The target is the flagellar assembly factor FliW from Micrococcales.

Target sequence: MSALRFPASLPGLEPLKDFVLTEVSGSTGLYSLDSVELAEVRLFLLDPAVHLPDYAPRTSGQLHALGDPEPADVRVLVIVNTSDGVPHVNLLAPVLLDVASSQGAQVILEGQDLPVRAALPQPASLS

Starting antibody Fv, numbered sequentially along each chain: VH: QVQLVQSGAEVKKPGASVKVSCKAFGYSFPTDFIHWVRQAPGQGLEWVGWIFPYNGKTNYAQKFQGRVTMTRDTSISTAYMELSRLRSDDTAVYYCARSGLFEFGRYIWGQGTMVTVSS VL: DIQMTQSPSSVSASVGDRVTIACRASESIDNYLNWYQQRPGKAPQLLIYAGDNLESGVPSRFSGSGSGTDFTLTINSLQPEDFATYYCQQEYSSPRTFGGGTKLEIK

A model of the two together, with the target as the first chain:
């Protein structure tokens, strides 16, 4: 559980800036992002290093959104949409977190052929 | 080892309500969709709806709108389906089934709950 | 709503036979199709997910094929435990919908 601040808010959730990030118990690499300002506002974020190993976007051009943090301190998370019962992720507009300052920003990674709505891959079967 | 255990058989009169429970073991409950499916005797499978236990959001088949309510209690990893204004053609086995966020479409089914509606 | 049409509604076969069961969707569902086996008095059990992927623990004599609107379940060399009812189900959108079922009976 980590307190996070989004100084520019998340698009569509203005003016909310203060959130708590919590890893969902039993679901490695899945997080809830909950507003401390408006209790019913909740997003799901996915760590793509765990579940989308081929997702390796260039983010260096967007670090200004976090005040130009050290790149090694930046985490990338993607938003999971579950509203239609068919979960998808937004690969075009990830959430960047600076773990050193506990600040976050959603950025748009134009020019990299990234979908707004991508299916989650299923784990490989063991037989 | 994921398992869903449902409440026992029910006998109801027309006009009554029934509430079936579905308790989850062996996985993270709040992040998995819980679907409800019914099967009348000698008939095929009919989807009733789903609930996403983490936020309680639901989606019901149009046939059941206004008569079905799906809820959950995350503290005991249990989902519920309540069907009101019962009639004889609601007689069926009611199943819960889980579809995980990361195992999407790989359903694990409960054992079923027989609901009999008779005068 | 996406309608799922399953054929045949029943089939009689002998142990050792090869059986195919067809499922057609009213519109494209890509590969979002599941196949289930249901034995009498039991809950359905997943055999095939995403069109052609064998679920863990399911015997290799079961296979799925197809994409878009036309899908097939094949059972090679039937065994006594395979006499059951089989359902297809689309996982593409809500509401989820099932085929009418295929009852596989011993000849």
């Amino acid at each position: 559980m980590s307190a996070l601040r989004f100084p520019a808010s998340l698009p569509g959730l203005e003016p909310l800036k203060d959130f708590v990030l919590t890893e969902v118990s039993g679901s490695t690499g899945l997080y809830s992002l909950d507003s401390v300002e408006l209790a019913e506002v909740r997003l799901f974020l996915l760590d793509p290093a765990v579940h989308l190993p081929d997702y390796a976007p260039r983010t260096s051009g967007q670090l200004h959104a976090l005040g130009d943090p050290e790149p090694a301190d930046v985490r990338v998370l993607v938003i999971v949409n579950t509203s239609d019962g068919v979960p998808h992720v937004n690969l075009l507009a990830p959430v960047l977190l600076d773990v050193a300052s506990s600040q976050g920003a959603q950025v748009i990674l134009e020019g990299q052929d990234l979908p707004v709505r991508a299916a989650l891959p299923q784990p490989a079967s063991l037989s | 080892q994921v398992q869903l255990v449902q409440s026992g058989a029910e006998v109801k009169k027309p006009g009554a309500s029934v509430k079936v429970s579905c308790k989850a073991f062996g996985y993270s409950f709040p992040t998995d969709f819980i679907h409800w499916v019914r099967q009348a005797p000698g008939q095929g499978l009919e989807w009733v709806g789903w609930i996403f236990p983490y936020n309680g959001k639901t989606n019901y088949a149009q046939k059941f709108q206004g008569r079905v309510t799906m809820t959950r209690d995350t503290s005991i990893s249990t989902a519920y389906m309540e069907l009101s204004r019962l009639r004889s053609d609601d007689t069926a086995v009611y199943y819960c089934a889980r579809s995980g966020l990361f195992e999407f479409g790989r359903y694990i089914w409960g054992q079923g709950t027989m609901v009999t509606v008779s005068s | 709503d996406i309608q799922m049409t399953q054929s045949p509604s029943s089939v009689s076969a002998s142990v050792g036979d090869r059986v195919t069961i067809a499922c057609r969707a009213s519109e494209s569902i890509d590969n979002y199709l599941n196949w289930y086996q249901q034995r009498p008095g039991k809950a359905p059990q997943l055999l095939i997910y995403a069109g052609d992927n064998l679920e863990s623990g399911v015997p290799s004599r079961f296979s799925g094929s197809g994409s878009g609107t036309d899908f097939t379940l094949t059972i090679n060399s039937l065994q006594p435990e395979d006499f059951a009812t089989y359902y297809c189900q689309q996982e593409y959108s809500s509401p989820r919908t099932f085929g009418g079922g295929t009852k596989l009976e011993i000849k």

All structures here are predicted, and every effect on binding is computed from them rather than measured.

As for VH L101F+F102Y+F104V, the antibody is predicted to end up binding better than the starting design. All three positions lie in CDR-H3. The larger VH F101 keeps the leucine's contacts with FliW L30 and P87 and also reaches V80, T82 and L120. VH Y102 stays against FliW L46 and H51, trades L30 for L120 and hydrogen-bonds to S27. VH V104 gives up FliW G85 but retains V86, P87 and a backbone hydrogen bond to Q122. Fuller coverage of this mostly hydrophobic surface may explain the gain, though no single mutation can claim it. This mutant becomes the reference, the design to build on and compare against.

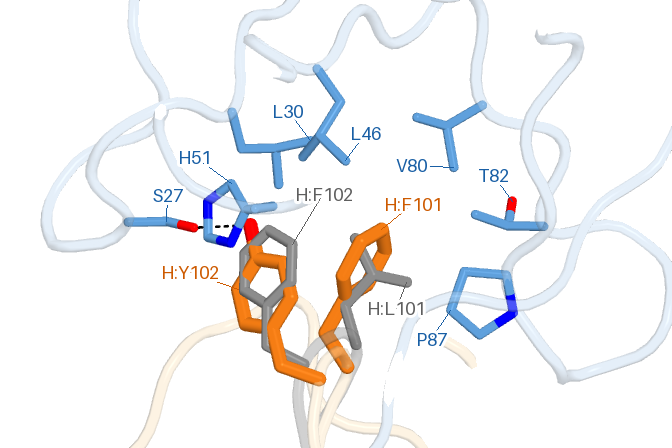
VH L101F and F102Y near FliW S27, L30, H51 and P87, with old side chains in gray, new ones in orange and target residues in blue. Throughout, dashed lines are the polar contacts of just the one model drawn; the text follows the consensus of the predictions, so the two can differ.

With VH F29Q+Y102I and VL R96Q in place, predicted engagement of FliW is far worse than for the reference. VH F29 has no steady target contact, though it may support CDR-H1. Isoleucine at VH 102 lacks the ring and hydroxyl that tyrosine offers FliW H51 and S27, and glutamine at VL 96 may be too short for arginine's hydrogen bond to the FliW G85 backbone. The mutant cannot be placed confidently, so these remain inferences.

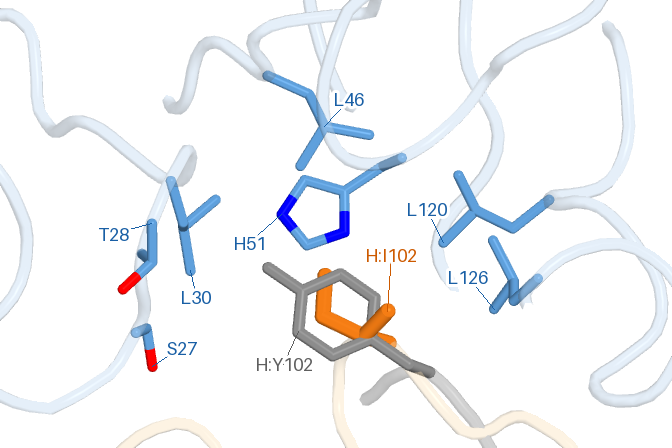
VH Y102I beside FliW S27, L46, H51 and L120.

When VH F101L is applied alone, binding is expected to weaken sharply. The reference's phenylalanine spans FliW L30, V80, T82, P87 and L120, while the leucine mutant has no reliable pose. In a loop carrying VH Y102 and V104, the smaller side chain probably leaves this patch underfilled.

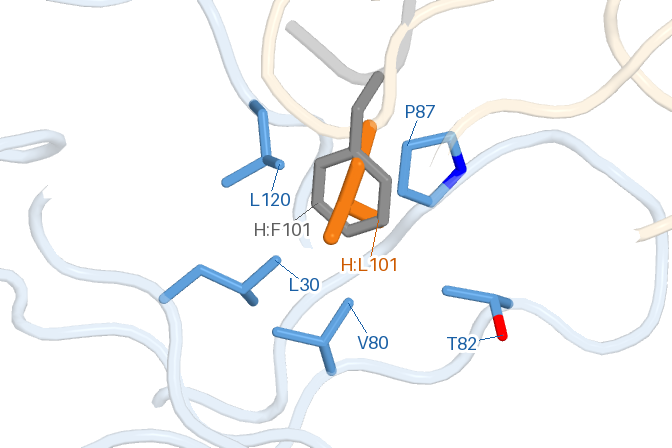
VH F101L among FliW L30, V80, T82, P87 and L120.

The VH Y54D+R106L mutant's affinity is estimated to be lower than the reference's. In CDR-H2, VH Y54 rests on FliW V24, R42 and F44, whereas VH R106 in CDR-H3 only grazes Q122 and P123. Aspartate could in principle pair with FliW R42, but no dependable pose shows it doing so. Losing the aromatic ring is a plausible cost, though it cannot be separated from losing the arginine.

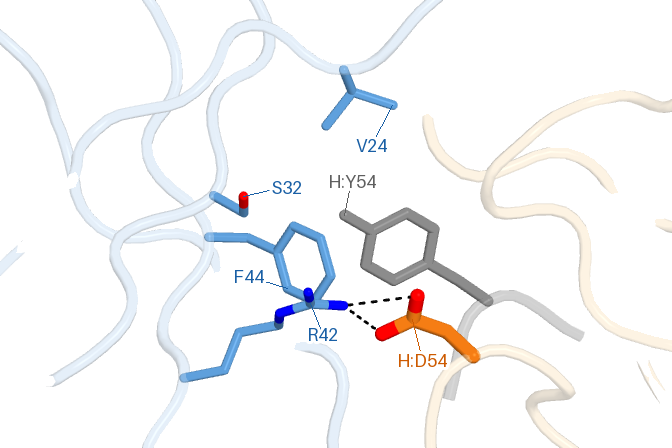
VH Y54D next to FliW V24, S32, R42 and F44.

As for VH Y102H, the antibody ends up binding far worse in the prediction, with its position on FliW uncertain. Histidine is shorter and more polar than tyrosine, so it may both fall short of FliW S27 and sit less comfortably against L46, H51 and L120. A ring alone is apparently not enough here.

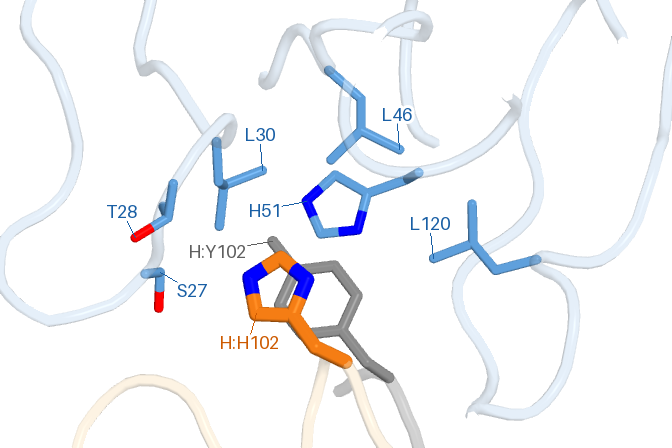
VH Y102H with FliW S27, L46, H51 and L120.

With VH E103H and VL Y49N in place, FliW is predicted to be engaged less well than by the reference. There, VH E103 lies against FliW P123, and the framework residue VL Y49 against neighboring Q122. Removing a negative charge and a broad aromatic face may loosen the hold on this stretch, but the modelled complex is too uncertain to say which matters.

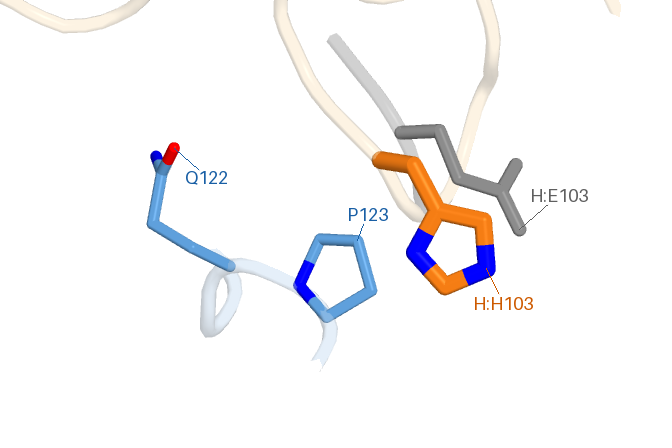
VH E103H beside FliW Q122 and P123.

When VH R106F and VL L54I are applied, modelled binding weakens greatly and no convincing pose emerges. In the reference, VH R106 merely brushes FliW Q122 and P123, and VL L54 in CDR-L2 hardly reaches FliW S125. Such marginal contacts do not explain so large a drop.

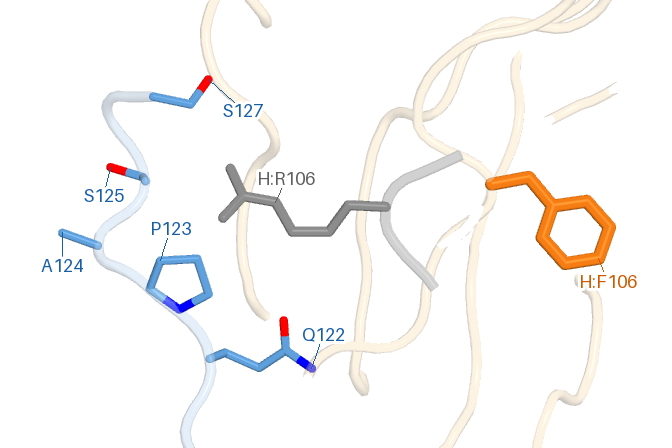
VH R106F laid onto the reference's pose, near FliW Q122, P123 and S125.

The VH P30T+F33S+R106L mutant's affinity is estimated to be far below the reference's. VH P30 makes no consistent contact and VH R106 is peripheral, but VH F33 in CDR-H1 covers FliW T82 and G85. Serine would leave much of that loop uncovered, and replacing proline could make CDR-H1 floppier. With no trustworthy pose and several mutations at once, the cause stays open.

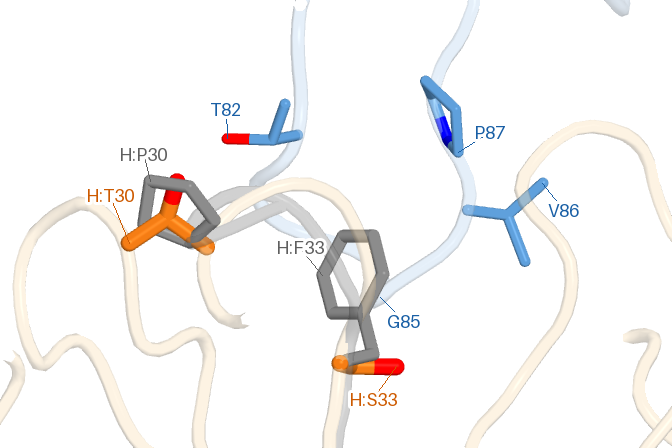
VH P30T and F33S laid onto the reference's pose, with FliW T82, G85, V86 and P87.

As for VH T31K+Y102F, predicted binding ends up better. VH T31 in CDR-H1 only skims FliW V24 and L30, while the longer lysine settles against S27 and L30. VH F102 loses the hydrogen bond to FliW S27 but regains L30 and keeps L46, H51 and L120. Elsewhere, VH Y54 gains a backbone hydrogen bond to FliW R42. Together the mutations seem to enclose FliW L30 better, and this mutant is the new reference.

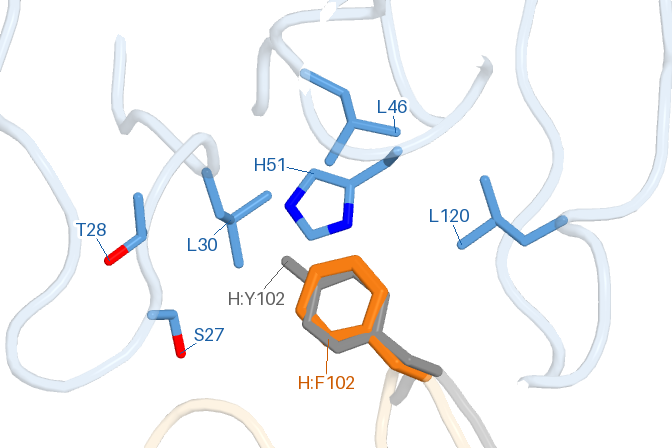
VH Y102F among FliW S27, L30, L46, H51 and L120.

With VH K31L in place, FliW is predicted to be engaged better than by the reference. Leucine keeps FliW L30 and exchanges polar S27 for F44, and VL Y32 gains a hydrogen bond to FliW H88. There are losses too: VH S28 no longer bonds to the FliW S25 backbone, and VH Y54 loses its contact with FliW S32 and its backbone bond to R42. A hydrophobic side chain between hydrophobic neighbors appears to be worth that price. VH L31 is carried forward.

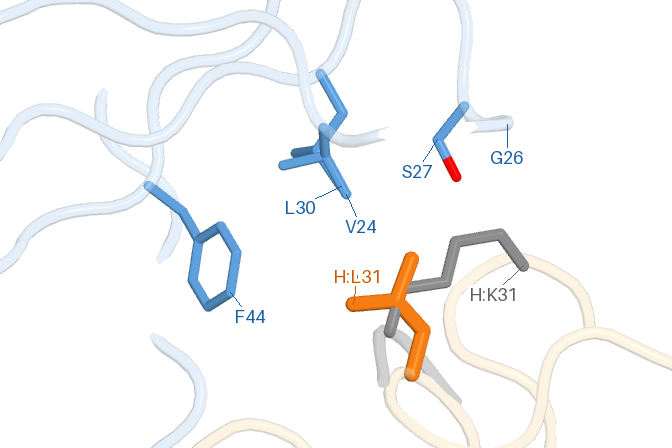
VH K31L near FliW S27, L30 and F44.

When VH F33Y+V104P is applied, binding is expected to weaken. VH Y33 keeps the phenylalanine's contacts with FliW G85 and P87 and swaps packing against T82 for a hydrogen bond to its backbone. VH P104 retains the backbone bond to FliW Q122 but loses valine's contacts with V86 and P87, and VH F102 slips off FliW L120. The lost packing probably outweighs the added hydrogen bond, and the reference stands.

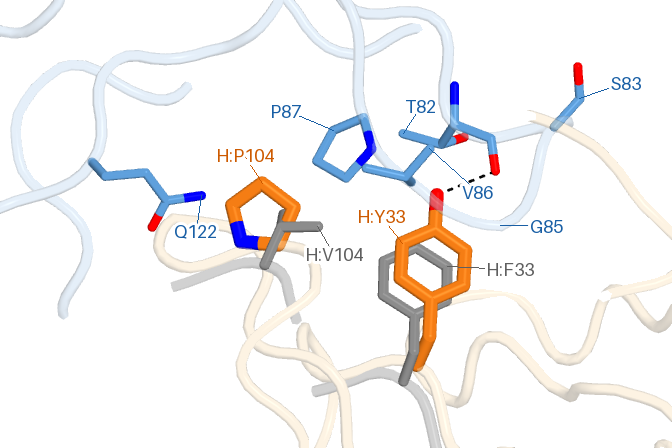
VH F33Y and V104P with FliW T82, V86, P87 and Q122.

The VH W50Y+F101H+F102Y mutant's affinity is estimated to be much lower than the reference's, and its pose is unresolved. Tyrosine offers less surface than VH W50 in CDR-H2 lays across FliW S83, D84 and G85. Histidine brings polarity to where VH F101 meets FliW L30, V80 and L120. Either could hurt. Tyrosine at VH 102, where phenylalanine touches FliW L30, L46, H51 and L120, was accommodated earlier, though with different neighbors.

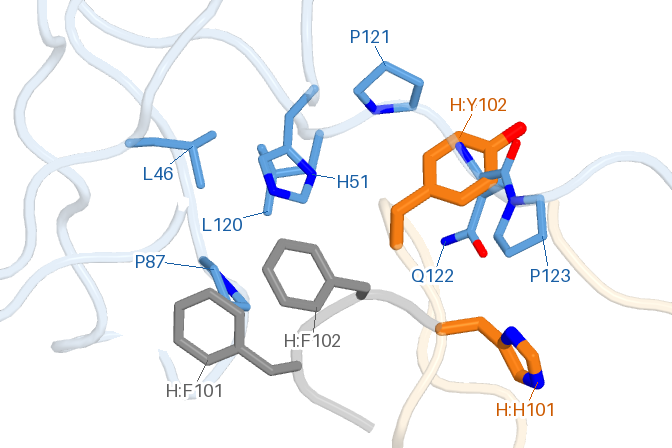
VH F101H and F102Y laid onto the reference's pose, near FliW L46, H51, P87 and L120.

As for VH F101L+V104D, the antibody is predicted to end up binding better, and its pose shifts. VH L101 leaves FliW L30, V80 and T82, keeps P87 and L120, adds H88 and V89, and forms a backbone-to-backbone hydrogen bond with L120. VH D104 gives up valine's contacts with FliW V86, P87 and Q122 and just grazes P121. CDR-H1 takes on more, as VH Y27, F29 and L31 reach FliW L126, L30 and V80, respectively. Meanwhile VH W50 loses FliW S83, and VH F102 loses FliW L30 and L46.

VH F101L alone was strongly unfavorable in an earlier background, so context matters. One reading is that charged aspartate moves away from the hydrophobic FliW V86 and P87, letting the loop settle where leucine fits, though the intervening mutations at VH 31 and 102 may also contribute. This mutant becomes the reference.

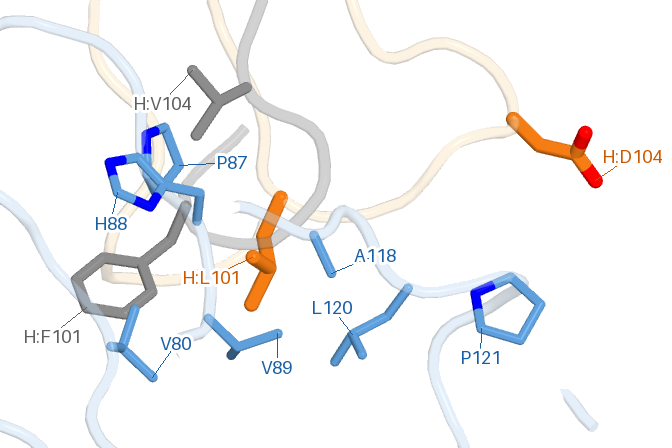
VH F101L and V104D, with the previous antibody laid onto the new pose, near FliW P87, H88, V89, L120 and P121.

With VH Y54I and VL R96F in place, predicted engagement is far worse than for the reference, and no pose is well supported. Isoleucine removes the ring that VH Y54 sets against FliW R42 and F44. In CDR-L3, a phenylalanine side chain cannot replace the hydrogen bond from VL R96 to the FliW D84 backbone. Either loss, or both, could be responsible.

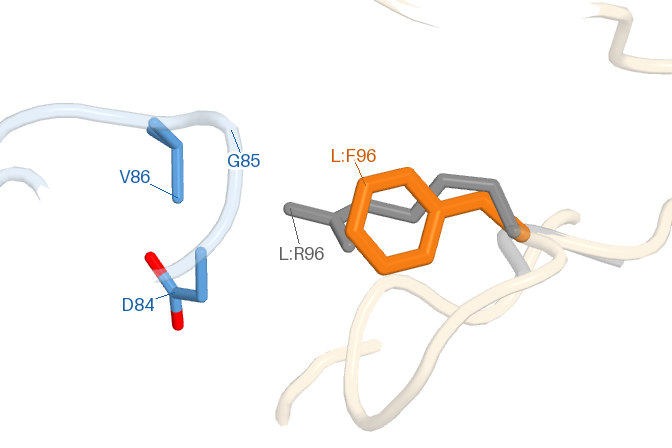
VL R96F laid onto the reference's pose, beside FliW D84, G85 and V86.

The best design overall is the reference produced by VH F101L+V104D. It has a confidently modelled interface and is predicted to bind far better than the start. Because VH 101 and 102 have returned to their original residues, its net mutations are just VH T31L+F104D.

Its sequence: VH: QVQLVQSGAEVKKPGASVKVSCKAFGYSFPLDFIHWVRQAPGQGLEWVGWIFPYNGKTNYAQKFQGRVTMTRDTSISTAYMELSRLRSDDTAVYYCARSGLFEDGRYIWGQGTMVTVSS VL: DIQMTQSPSSVSASVGDRVTIACRASESIDNYLNWYQQRPGKAPQLLIYAGDNLESGVPSRFSGSGSGTDFTLTINSLQPEDFATYYCQQEYSSPRTFGGGTKLEIK

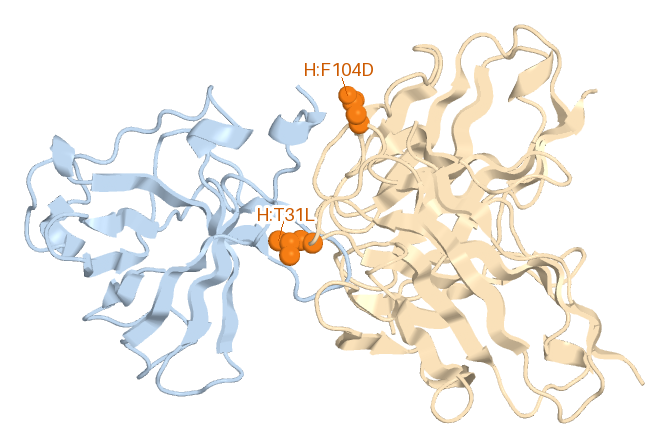
The whole final complex, with FliW in pale blue, the antibody in pale orange and side chains that differ from the start as orange spheres.

Against FliW, the predictions favor broad hydrophobic coverage secured by hydrogen bonds to the target's backbone. The clearest single preference is leucine over lysine at VH 31, which ultimately faces FliW L30, F44, V80 and T82. Hydrophobic residues suit VH 101 and 102 around FliW L120, with the size at 101 depending on context: phenylalanine alongside VH V104, leucine alongside VH D104 in the shifted pose.

The favored design also keeps aromatics at VH 33, 50, 52 and 54, covering the FliW T82 to P87 loop and the R42 and F44 patch. VH H35, VH R106 and VL R96 hydrogen-bond to that loop's backbone, and acidic VL E91 pairs with FliW R117, though none of these positions is tested alone. The predictions argue against histidine at VH 102 and, on the weaker evidence of combined mutations, against histidine at VH 101, proline at VH 104, stripping the rings from VH 33 or 54, and replacing the arginines at VH 106 or VL 96.